The target is a DUF6318 domain-containing protein from an unclassified Aeromicrobium.

Target sequence: MPPQASEDSPEGAAAFVKHYVDVFNYAAATGDVDELSRLSSPDCEGCQKYASKFRAIYSGGDRIAEKLWTLSDSDLLISRHMRVTAVINVNKGHGQTQPYKFNFDLPNEAPFVVEQLTLEETS

Starting nanobody, numbered sequentially along its chain: QVQLVESGGGLVQPGGRLRLSCAASGFTFPPWLMQWYRQSPGTERELVAAITARRGGTDYGDSVKGRFTISRDNAKTTVYLEMNSLKPEDTATYYCSAFLGILEYWGRGTQVTVSS

All structures here, and every verdict on whether binding rises, falls or holds, are computed rather than measured.

## T52D, L103F and E104G

What happens when the binder takes T52D in CDR2 with L103F and E104G in CDR3?

Computed binding goes down sharply from the starting design, which remains the reference (the best design so far). Thr52 had hydrogen-bonded to target Gly60 and Asp62, Leu103 had grazed target Tyr100 and Leu119, and Glu104 had formed a salt bridge with target Lys53. The mutant cannot be placed reliably. Repulsion from Asp62 and the missing bridge are plausible causes, but cannot be separated.

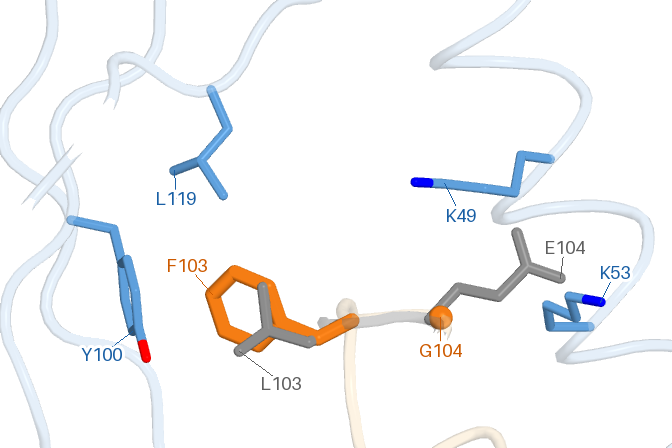
L103F and E104G, overlaid on the reference pose near target Lys49, Lys53, Tyr100 and Leu119, with old side chains gray, new ones orange and target residues blue. In every panel, a dashed line is a polar contact in that particular model; the description keeps to bonds found in a majority of the models.

## L33Y

How does L33Y in CDR1 fare?

It sends computed binding far down. Leu33 rests against Lys53, Ala56 and Ile57 on a target helix, and with tyrosine no dependable pose emerges. The larger, more polar ring may fit this surface poorly.

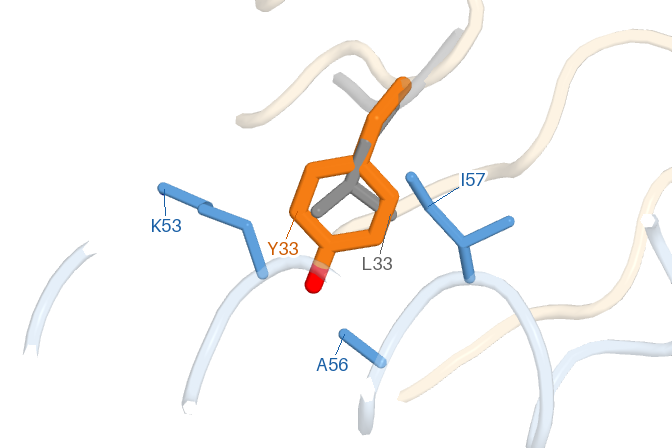
L33Y beside target Lys53, Ala56 and Ile57.

## F99M

What follows from F99M in CDR3?

Computed binding goes down. Phe99 covers target Tyr50, Lys53 and Ile57, whereas methionine reaches only Lys53. Binder Ile102 also loses its backbone hydrogen bond to Tyr50. A flexible chain seems a poor substitute for the broad ring.

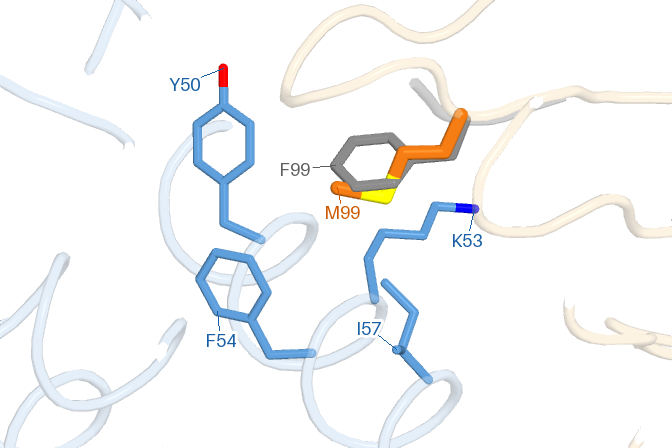
F99M with target Tyr50, Lys53, Phe54 and Ile57.

## G101Y

What does G101Y do in the same loop?

Computed binding goes up, and this mutant becomes the reference. Glycine made no lasting contact. Tyrosine lies against target Asn91, Lys92 and Gly93 and hydrogen-bonds to the backbone of the latter two. This added surface apparently outweighs binder Phe29 losing touch with Gly93.

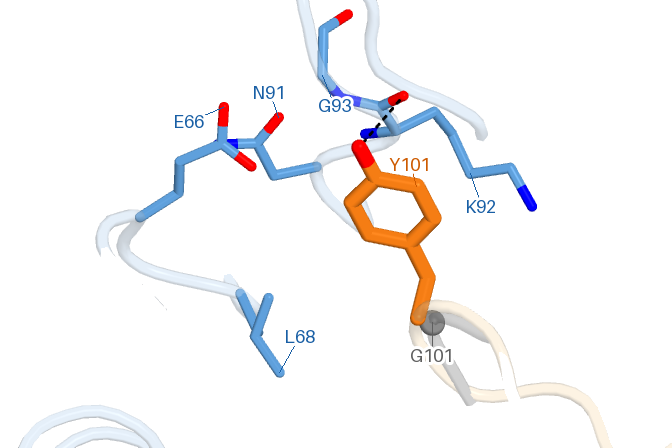
G101Y near target Asn91, Lys92 and Gly93.

## R54I

Does R54I in CDR2 change anything?

Computed binding holds about level, and the reference stays. Both residues touch target Asp62 and bond to it through their backbone, which may explain why the charge is dispensable. Binder Tyr101 trades its hydrogen bond to target Lys92 for one to Glu66.

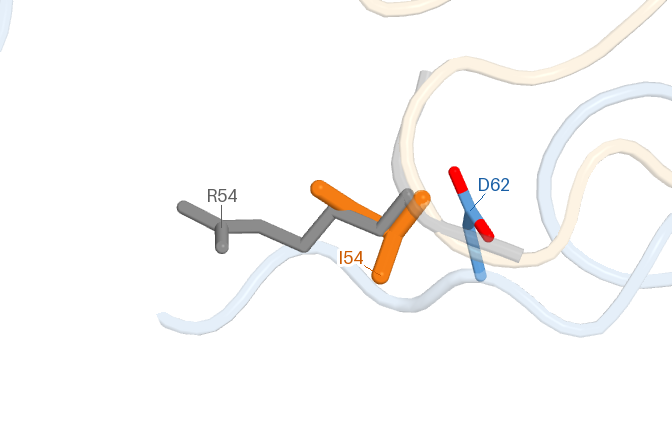
R54I beside target Asp62.

## T52Y

Where does T52Y in CDR2 take computed binding?

Down, by a wide margin. The small threonine nestles against target Ile57, Gly60 and Asp62, while the mutant has no trustworthy pose. An aromatic ring probably needs more room than this site offers.

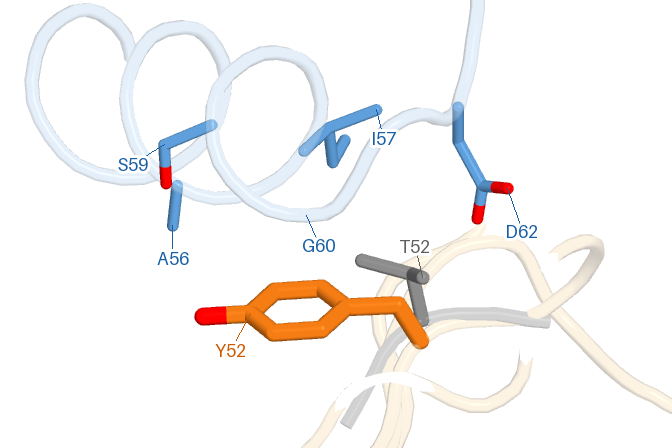
T52Y among target Ile57, Gly60 and Asp62.

## E104L

What is the effect of E104L in CDR3?

Computed binding drops steeply. Leucine still touches target Lys53 but cannot form glutamate's salt bridge, and a new contact between binder Phe99 and target Phe54 does not compensate. The negative charge appears to be what counts here.

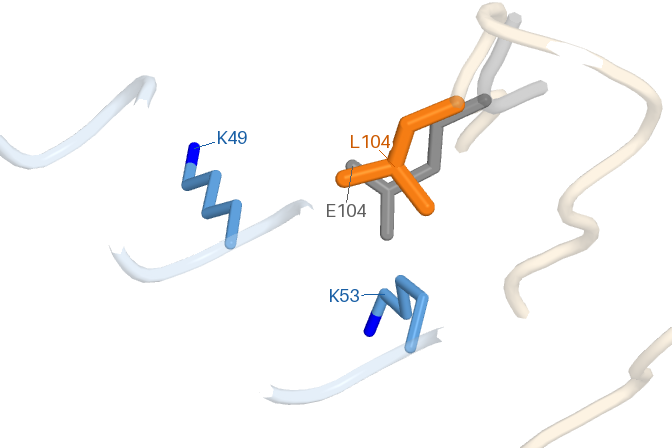
E104L with target Lys49 and Lys53.

## T52I

How does the CDR2 replacement T52I compare with the reference?

Computed binding goes down a long way. Isoleucine touches target Gly60 and Asp62 but loses Ile57 and threonine's hydrogen bonds. The backbones of binder Ala53 and Arg54 release Asp62, although Arg54 gains a salt bridge to it, and binder Leu33 parts from Ile57. The extra bulk may push the loop out of position.

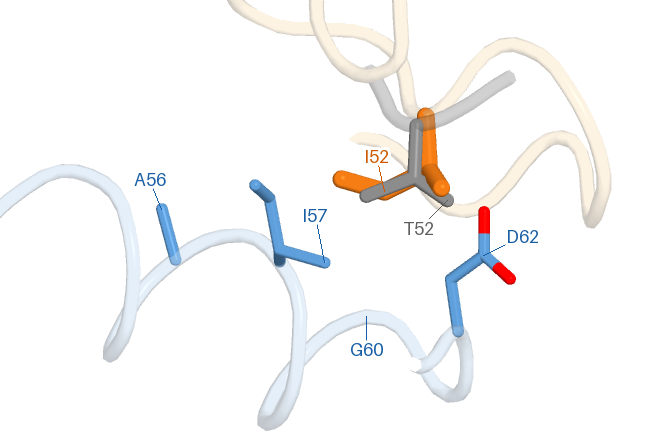
T52I near target Ala56, Ile57, Gly60 and Asp62.

## A53V, G56F and Y101D

What comes of combining A53V and G56F in CDR2 with Y101D in CDR3?

The result is a large fall in computed binding. Val53 keeps the backbone bond to target Asp62, which Gly56 had only brushed, and Phe56 finds no steady partner. Asp101 forms a salt bridge with target Lys92 but gives up tyrosine's hydrogen bonds and its contacts with target Asn91 and Gly93. That loss is a likely contributor, though it is not isolated.

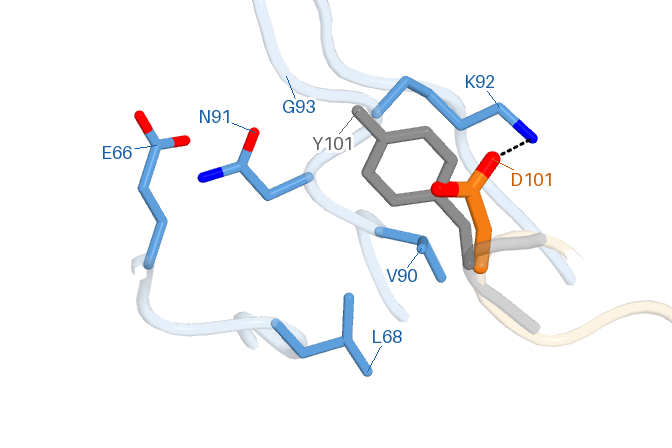
Y101D with target Asn91, Lys92 and Gly93.

## R55S

How does the design respond to R55S in CDR2?

Computed binding is essentially unchanged, so the replacement is not kept. Serine preserves the contact with target Gly61 and the backbone bond to Asp62, and adds hydrogen bonds to both. Binder Thr52 loses its own bond to Asp62, perhaps offsetting the gain.

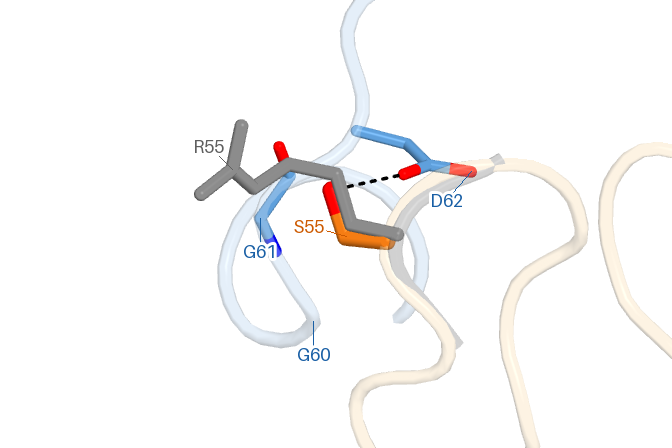
R55S beside target Gly60, Gly61 and Asp62.

## F29E, R54I and I102V

What if F29E in CDR1, R54I in CDR2 and I102V in CDR3 arrive together?

Computed binding goes up, and all three join G101Y in the new reference. Glu29 loses phenylalanine's contact with target His94, while Ile54 holds target Asp62 as arginine did. Val102 retains the backbone bond to target Tyr50 and the packing against Tyr50, Val90, Tyr100 and Phe102, and adds Trp69.

Elsewhere, binder Thr52 loses its bond to target Gly60, and binder Tyr101 loses its Asn91 contact and Gly93 bond. Valine may sit better in its largely aromatic pocket, and R54I alone was neutral, but no single replacement can be credited.

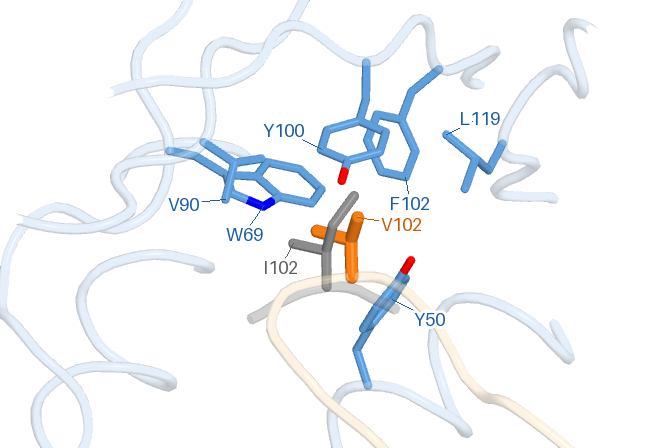
I102V among target Tyr50, Trp69, Val90, Tyr100 and Phe102.

## R55N

Does R55N in CDR2 shift computed binding?

It stays about the same, and the reference stands. Like serine, asparagine keeps arginine's contacts and adds hydrogen bonds to target Gly61 and Asp62. Such bonds may gain little because they replace bonds to water.

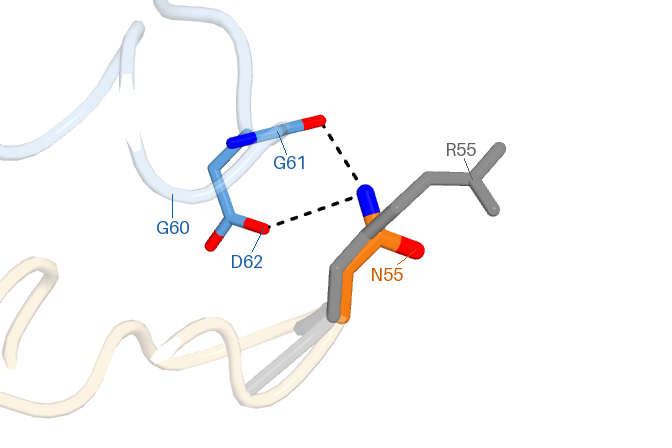
R55N with target Gly60, Gly61 and Asp62.

## F99I

What does F99I bring to CDR3?

Computed binding goes down heavily. Isoleucine keeps target Lys53 but loses Tyr50 and Ile57. Among other shifts, the backbone bond from binder Val102 to Tyr50 disappears. The resemblance to F99M suggests that the ring both covers the helix and positions the loop.

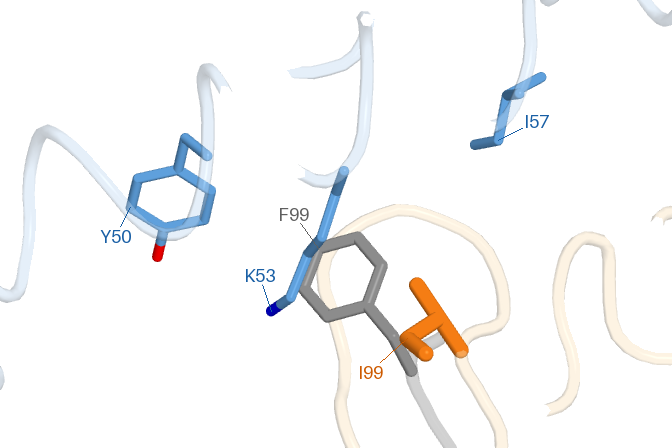
F99I beside target Tyr50, Lys53 and Ile57.

## L33Y, A53S and Y101W

How do L33Y, A53S and Y101W, one in each CDR, fare together?

They bring computed binding far down. Tyr33 and Ser53 keep their predecessors' contacts, and Trp101 leaves target Val90 to spread over Glu66, Leu68 and Asn91 through Gly93. However, binder framework residue Tyr37 loses its hydrogen bond to target Lys53, and binder Thr52 and Val102 lose target Gly60 and Tyr100, respectively. L33Y is a suspect given its earlier result, but its share is unknown.

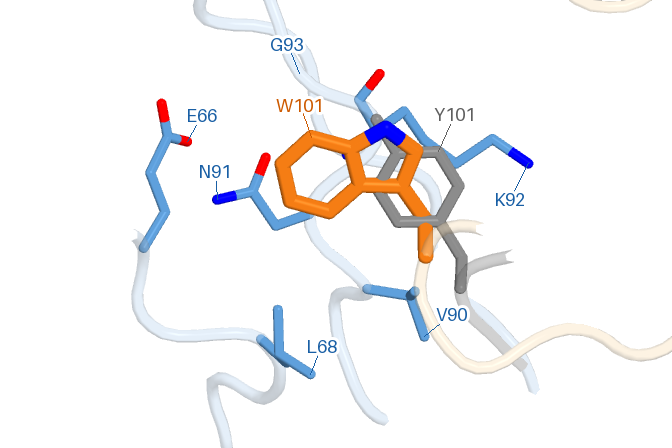
Y101W near target Glu66, Leu68 and Val90 through Gly93.

## T52V

Which way does T52V in CDR2 move computed binding?

Neither way to any real extent, and the reference keeps threonine. Valine has nearly the same shape and still meets target Ile57, Gly60 and Asp62, without the hydrogen bond to Asp62. At least in this reference, size seems to matter more than the hydroxyl.

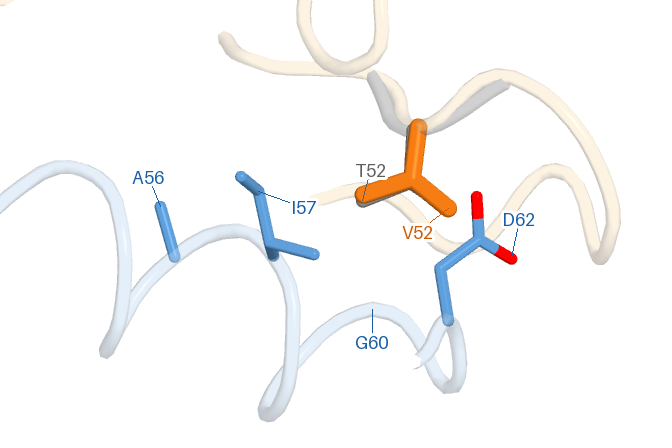
T52V with target Ala56, Ile57, Gly60 and Asp62.

## I54K

What results from I54K in CDR2?

Computed binding holds steady, and Ile54 stays. Lysine makes the same contact and backbone bond with target Asp62, with no salt bridge. Again, this position appears to work mainly through its backbone.

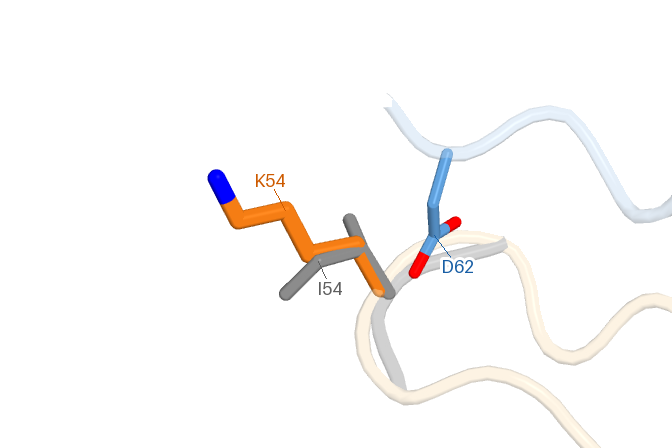
I54K beside target Asp62.

## Q35E, G56Y and F99Y

What happens with Q35E in CDR1, G56Y in CDR2 and F99Y in CDR3?

Computed binding remains about level, so none is carried forward. Glu35 turns a hydrogen bond with target Lys53 into a salt bridge. Tyr56 has no steady contact, where glycine grazed target Asp62. Tyr99 covers target Tyr50, Lys53 and Ile57 as phenylalanine did, consistent with a preference for a ring, although opposing effects could be cancelling.

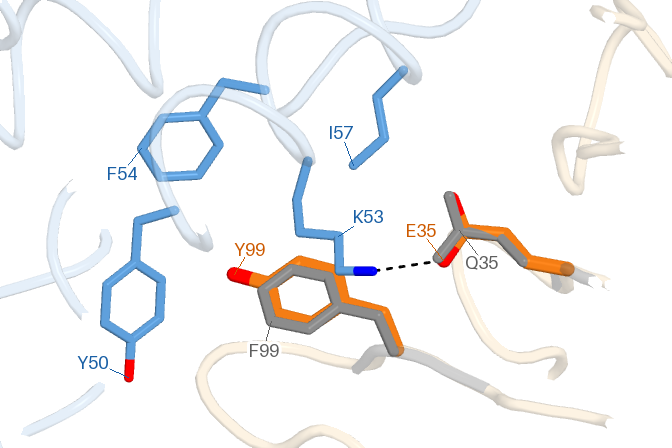
F99Y and Q35E with target Tyr50, Lys53, Phe54 and Ile57.

## What the predictions favor

The best design carries F29E, R54I, G101Y and I102V. Its computed binding is far above that of the start, and its interface is predicted with confidence.

Final sequence: QVQLVESGGGLVQPGGRLRLSCAASGFTEPPWLMQWYRQSPGTERELVAAITAIRGGTDYGDSVKGRFTISRDNAKTTVYLEMNSLKPEDTATYYCSAFLYVLEYWGRGTQVTVSS

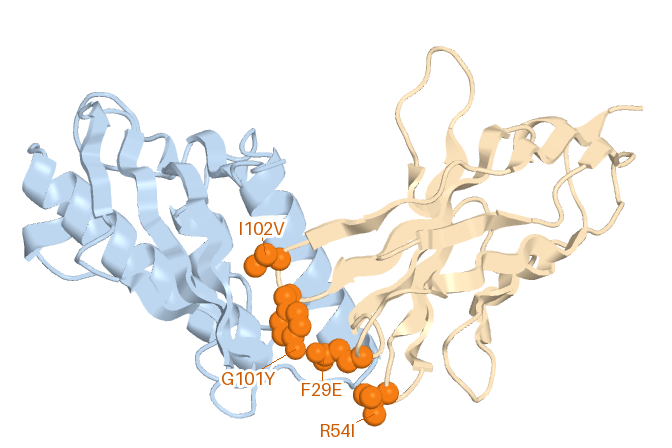
The final complex, with the target pale blue, the binder pale orange and side chains that differ from the start as orange spheres.

On the target helix bearing Tyr50, Lys53 and Ile57, the predictions favor an aromatic ring at binder position 99 and leucine at 33, with Trp32 packing alongside. Target Lys53 takes hydrogen bonds from binder Gln35 and Tyr37 and appears to need an acidic partner at 104.

CDR3 does best with tyrosine at 101, against target Val90 and Lys92, and a compact hydrophobic residue such as valine at 102. CDR2 favors threonine or valine at 52, apparently leaving the backbone of 53 to 55 free to hold target Asp62. The side chains at 54 and 55 can vary.

The models argue against residues bulkier than threonine or valine at binder position 52, tyrosine at 33, a nonaromatic residue at 99 and loss of the charge at 104. Extra contacts alone do not guarantee higher computed binding.